# Mutations in a minibinder against VanZ

The target is protein VanZ from Enterococcus faecium.

Target sequence: MGKILSRGLLALYLVTLIWLVLFKLQYNILSVFNYHQRSLNLTPFTATGNFREMIDNVIIFIPFGLLLNVNFKEIGFLPKFAFVLVLSLTFEIIQFIFAIGATDITDVITNTVGGFLGLKLYGLSNKHMNQKKLDRVIIFVGILLLVLLLVYRTHLRINYV

Starting binder sequence: SKAAAKTVNKYMMAHYKYKGELMKAAEKDPPDKKAIKKTLKDMDKAIDKLKKAMDEAIKKSMPADALKMNTQHHMLVKLHQNALALQ

Structure prediction before any mutation:
Amino acid sequence: MGKILSRGLLALYLVTLIWLVLFKLQYNILSVFNYHQRSLNLTPFTATGNFREMIDNVIIFIPFGLLLNVNFKEIGFLPKFAFVLVLSLTFEIIQFIFAIGATDITDVITNTVGGFLGLKLYGLSNKHMNQKKLDRVIIFVGILLLVLLLVYRTHLRINYV
Amino acid sequence: SKAAAKTVNKYMMAHYKYKGELMKAAEKDPPDKKAIKKTLKDMDKAIDKLKKAMDEAIKKSMPADALKMNTQHHMLVKLHQNALALQ
């Protein structure tokens, strides 16, 4: 029961990240292909017209780092950290290749920082809470956050721009 | 170059204009989806025009000018992409 739920939540969160990053939370996900807009920024922190976006990129990857440690306790820190980096880089590469987004090295940096914080937050929290209780808290909060994201999406307003 | 600075300023002003239009349309109850769609189409055209100006600067061997325009181009693309969820 617990392993199926935690693996399912990780998979669902990955799907949510794909939806948020690549498909821009759209219900018609194919519409991102209609505009063929491509841009590339390789200079970190120079094209951030919205500082909130950088904070959001960090925050959305924190649960991913936490869930990696819930699900893969036998794997060391470095492979998990590398996976976060590769995943974020893959998102940016897909956006560039398919002309569905604004490719920015800042996004790779901020996403990777978020995943790093999630990985480390798990370890710090485990010093003060046993592993079983910590996993249950993370799963409960993770499910709550996914529900809140769906509610937020149905009432989406100007804050997203 | 003065021409590049003028172009960057033009599209920086357009960026804030489009952001304001998107905010105004999204704050209505129900949101004005026709206005959002129109603004997104106008932004797409502006993005293409700025891209053409960047390509022209490269043809004229003015890469510093193209880089300044690229930053503004990238910001417009990000605003457009972030606003797609409002549709």

All structures and binding outcomes described here are computed predictions, not measurements.

## Step 1: K45D

K45D, in binder helix 2, is predicted to be helpful and is carried forward. Neither lysine nor aspartate makes steady contact with the target, so the contacts do not explain the benefit of this charge reversal.

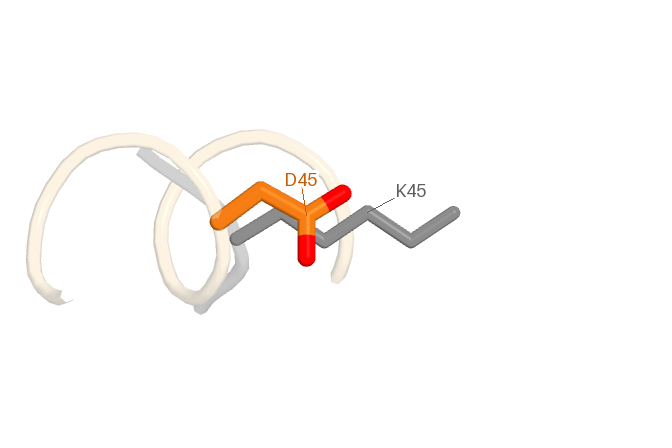
K45D, with the old side chain gray and the new one orange; target residues, blue in other close-ups, are too distant to appear. Here and below, any dashes link polar atoms that lie close in one sampled model; only those that persist from model to model count as bonds in the text.

## Step 2: A53E/N70Q

A53E/N70Q gives a slightly better predicted binder, which becomes the running best. Position 53, in helix 2, has no steady target contact either way. In helix 3, the longer glutamine gives up the hydrogen bond from N70 to the backbone of target L40. Elsewhere, binder D44 and D48 gain hydrogen bonds to target Q37. The small benefit cannot be assigned to either mutation alone.

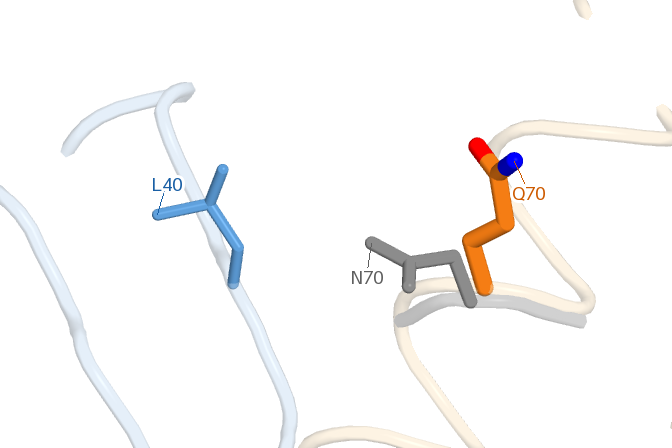
N70Q beside target L40.

## Step 3: M62N

M62N is predicted to be harmless but no help, and the running best stays. Neither the nonpolar methionine nor the polar asparagine steadily engages the target from this binder loop, which may account for the indifference.

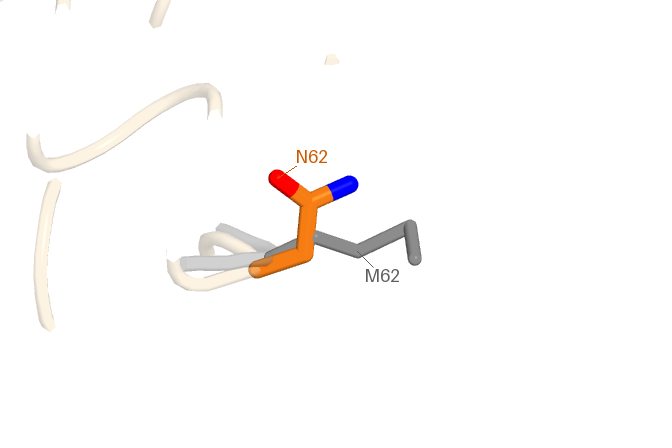
M62N, with no target residue near enough to show.

## Step 4: H74F

With H74F, in helix 3, the design is a poorer predicted binder, so histidine stays. H74 hydrogen-bonds to target S39 and D104 while resting against N41 and A102. Phenylalanine keeps the packing and has a backbone hydrogen bond to S39, but the bond to D104 disappears. This polar site probably favors a ring that can form hydrogen bonds of its own.

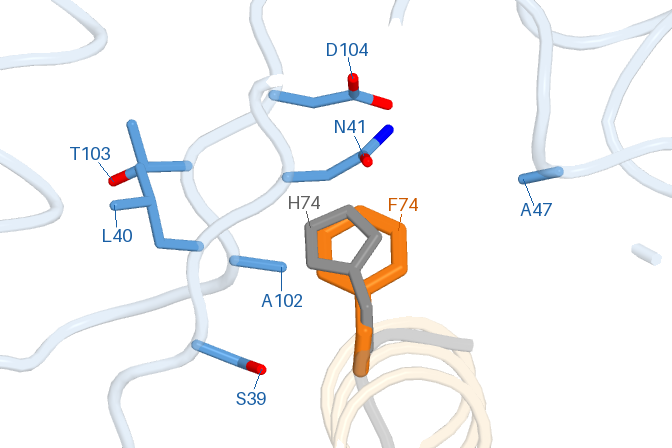
H74F among target S39, N41, A102 and D104.

## Step 5: L40I

The helix 2 mutation L40I is predicted to be neutral and is not kept. Both isomers lie against target Y35, suggesting that this hydrophobic contact is insensitive to where the side chain branches.

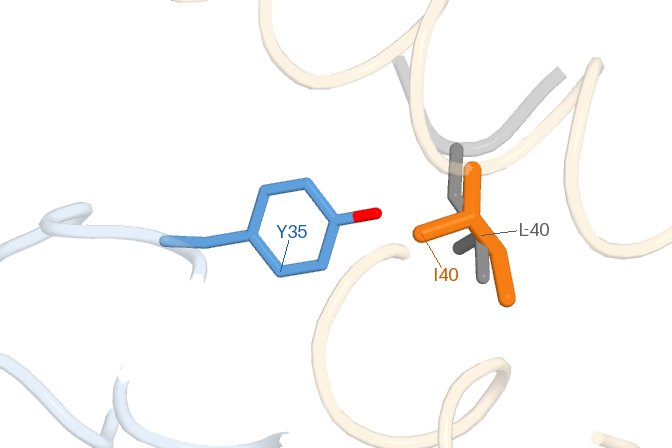
Binder L40I next to target Y35.

## Step 6: V77Q

V77Q, in helix 3, leaves predicted binding about the same, and valine remains. Valine fits against target Q37, S39 and A102, whereas glutamine hydrogen-bonds to Q37 and S39 and leaves A102. Binder D44 and I47 also lose contacts with target Q37, so the new polar bonds may only compensate for what is given up.

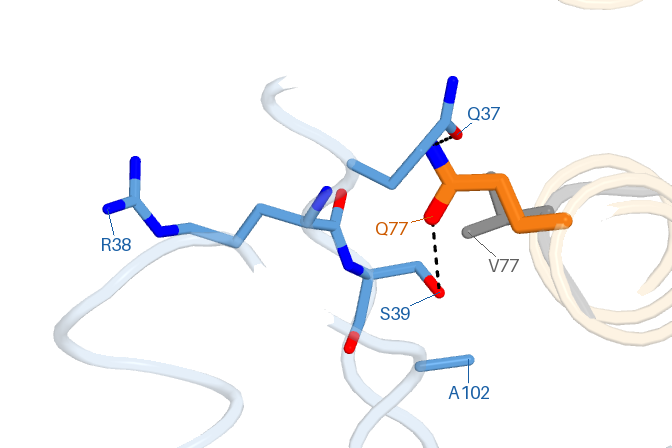
V77Q with target Q37, R38, S39 and A102.

## Step 7: Q81Y

Q81Y, also in helix 3, is predicted to be harmless without improving on the running best, which is unchanged. Glutamine touches only target G101. Tyrosine also reaches K24, V32, Y35, Q37 and I100, and hydrogen-bonds to the backbones of Q37 and A99. However, binder L40 and D44 lose contact with target Y35, and D44 loses its backbone hydrogen bond to Q37, possibly cancelling the gain.

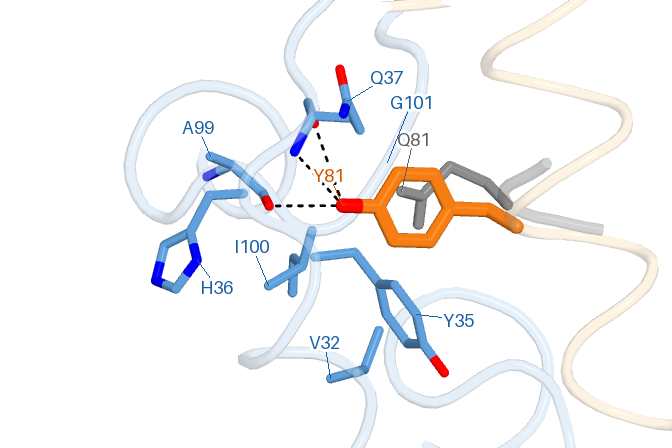
Q81Y among target V32, Y35, Q37, A99, I100 and G101.

## Step 8: Q81M

Q81M is predicted to be harmful and is dropped. Methionine extends beyond target G101 to K24, Q37 and I100, with the same losses at binder L40 and D44 as tyrosine. It forms no hydrogen bonds to the target backbone, which may leave those losses uncompensated.

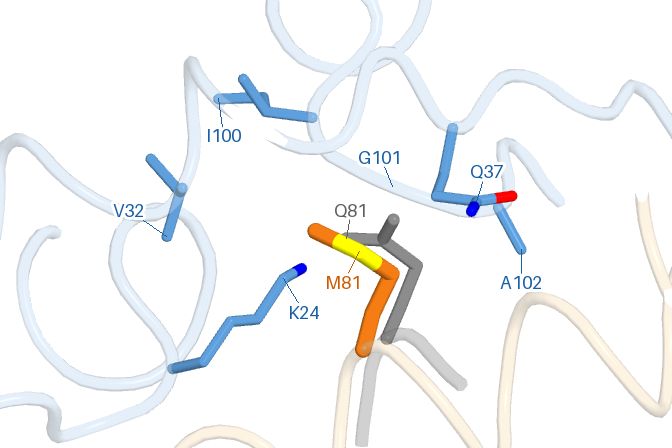
Q81M near target K24, Q37, I100 and G101.

## Step 9: K78R

K78R makes neither a better nor a poorer predicted binder, so lysine is retained. From helix 3, K78 forms salt bridges with target E53 and D104. Arginine's broader charged group adds D107, and the residue hydrogen-bonds to the backbone of A102. Lost helix 2 contacts with target Y35 and Q37 may offset this, or either positive charge may suffice for the acidic patch.

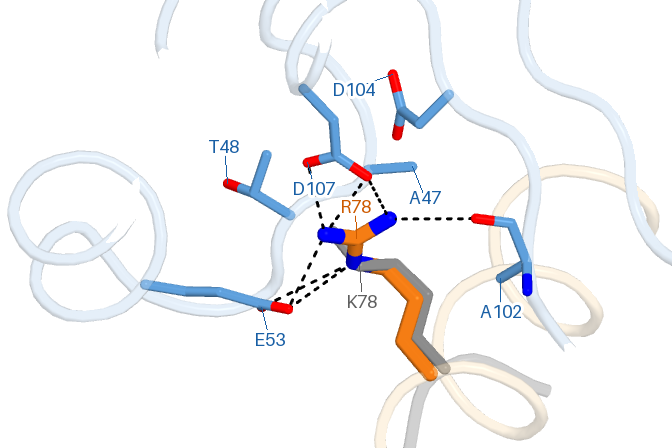
K78R with target E53, A102, D104 and D107.

## Step 10: N82K

N82K, in helix 3, yields a better predicted binder and joins the running best. Asparagine touches only target V161, while lysine lies along Y160 and V161 and hydrogen-bonds to the Y160 backbone. Its greater reach probably helps secure the end of the target chain.

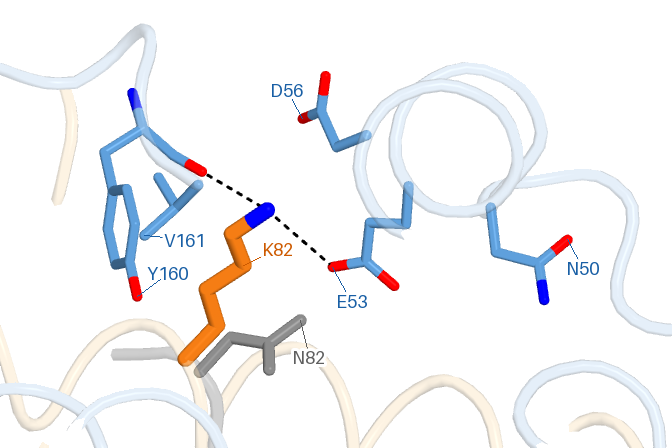
N82K near target E53, D56, Y160 and V161.

## Step 11: K78R

Repeated alongside K82, K78R is again predicted to be neutral and is left out. Lysine here pairs with target E53, and arginine adds salt bridges to D104 and D107 and contact with T48. In both backgrounds, extra salt bridges at this position bring no clear advantage.

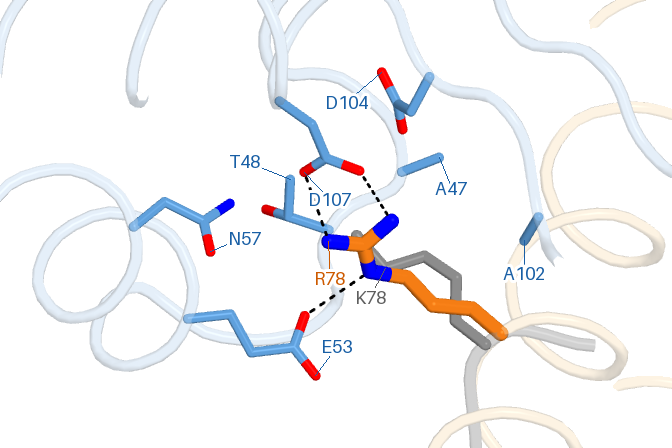
K78R with target T48, E53, A102, D104 and D107.

## Step 12: Q81Y

In the design containing K82, Q81Y is predicted to be helpful and is adopted. Glutamine contacts target K24 and G101. Tyrosine adds V32, Y35, Q37 and I100, and hydrogen-bonds to the backbones of Y35, Q37 and A99.

Compared with step 7, the bond to Y35 is new and binder D44 keeps its contacts. The two backgrounds differ only by N82K, so the neighboring lysine may let tyrosine settle in without disturbing helix 2. A mutation's value can depend on what precedes it.

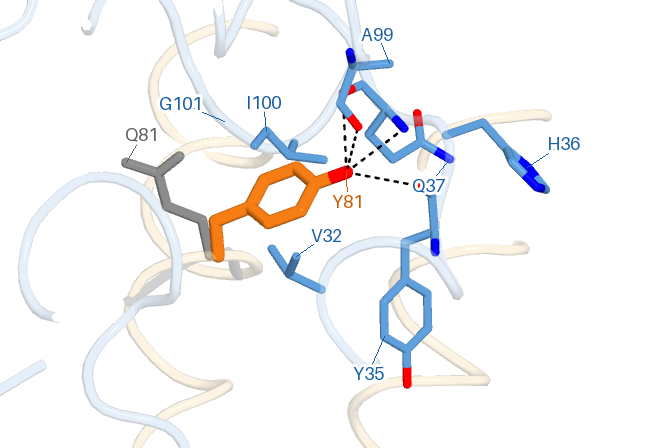
Q81Y surrounded by target V32, Y35, Q37, A99, I100 and G101.

## Step 13: I47E

I47E produces a far poorer predicted binder and is discarded. Isoleucine, in helix 2, rests against target Q37. With glutamate, the binder cannot be placed reliably on the target, so its contacts are unknown. A charge replacing nonpolar packing near binder D44 and D48, both already acidic, is a plausible cause.

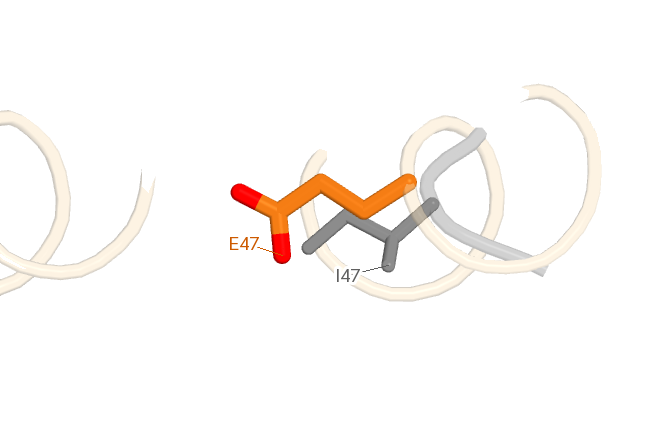
I47E, with the old binder overlaid on the new pose and no target residue close enough to show.

## Step 14: T71H/H80M

The helix 3 pair T71H/H80M is predicted to be very harmful, and neither mutation is kept. In the running best, T71 touches target A47 and H80 touches target Y35. The mutant has no dependable modelled arrangement on the target. Added bulk at 71 or loss of the ring at 80 could be responsible, but their effects cannot be separated.

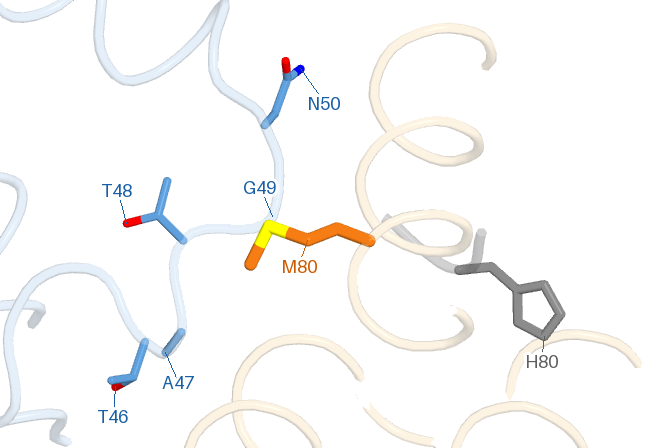
H80M, with the old binder overlaid on the new pose, near target T46 through N50.

## Step 15: Y81W

Y81W makes a much poorer predicted binder, so tyrosine stays. Tryptophan packs against the same target residues and retains the hydrogen bond to the Q37 backbone, but loses those to Y35 and A99. Binder D44 also lets go of target Y35 and Q37. The larger ring, lacking a hydroxyl, probably matches this loop less well and unsettles nearby contacts.

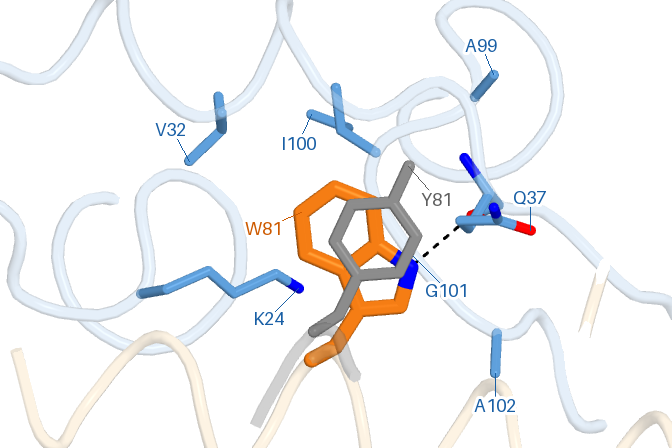
Y81W among target K24, V32, Q37, A99, I100 and G101.

## Step 16: D44M

D44M, in helix 2, is predicted to be slightly harmful and is not adopted. Methionine preserves aspartate's contact with target Y35, but the hydrogen bonds to Q37 are gone, suggesting that they make a modest contribution.

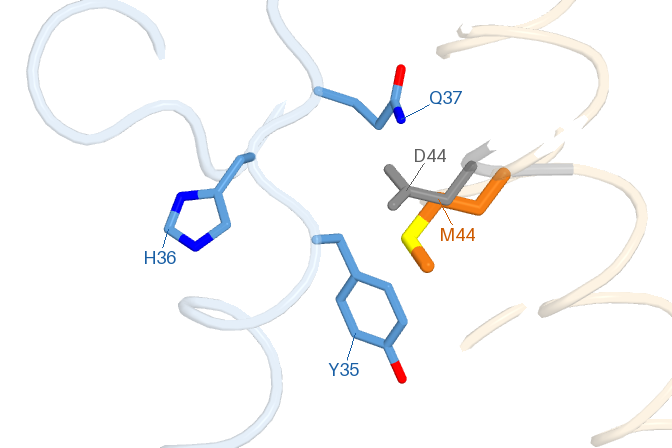
D44M beside target Y35, H36 and Q37.

## Final design: K45D/A53E/N70Q/Q81Y/N82K

The best design overall comes from step 12. It is a far better predicted binder than the start, and its interface is modelled with moderate confidence.

Final binder sequence: SKAAAKTVNKYMMAHYKYKGELMKAAEKDPPDKKAIKKTLKDMDDAIDKLKKEMDEAIKKSMPADALKMQTQHHMLVKLHYKALALQ

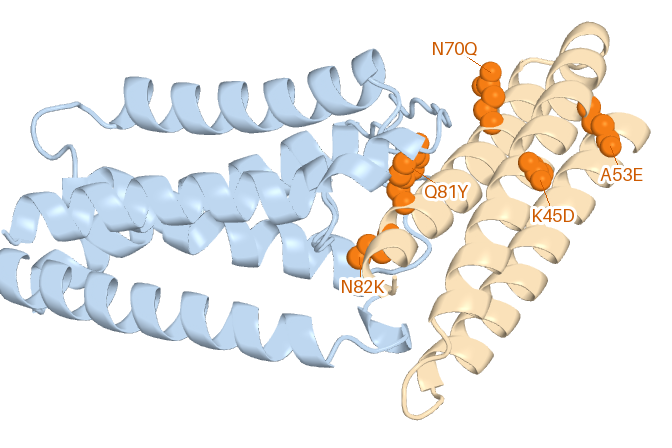
The final complex, with the target pale blue, the binder pale orange and side chains that differ from the start as orange spheres.

## What the predictions favor against VanZ

Binder helix 3 carries most of the modelled interface. The predictions favor histidine at 74, bonding to target S39 and D104, and lysine at 82, reaching target Y160 and V161. With K82 present, they favor tyrosine at 81, which combines ring packing with hydrogen bonds to the target backbone. Lysine and arginine serve about equally at 78, opposite target E53, as do valine and glutamine at 77.

Helix 2 supports the interface around target Q37, where the predictions prefer hydrogen-bonding aspartate at 44 and nonpolar isoleucine at 47. Aspartate at 45 is also favored, despite having no steady target contact.

The predictions argue most strongly against glutamate at 47, tryptophan at 81 and the T71H/H80M pair. They also disfavor replacing polar side chains with nonpolar ones at 74, 81 and, more mildly, 44, even when packing is preserved or extended.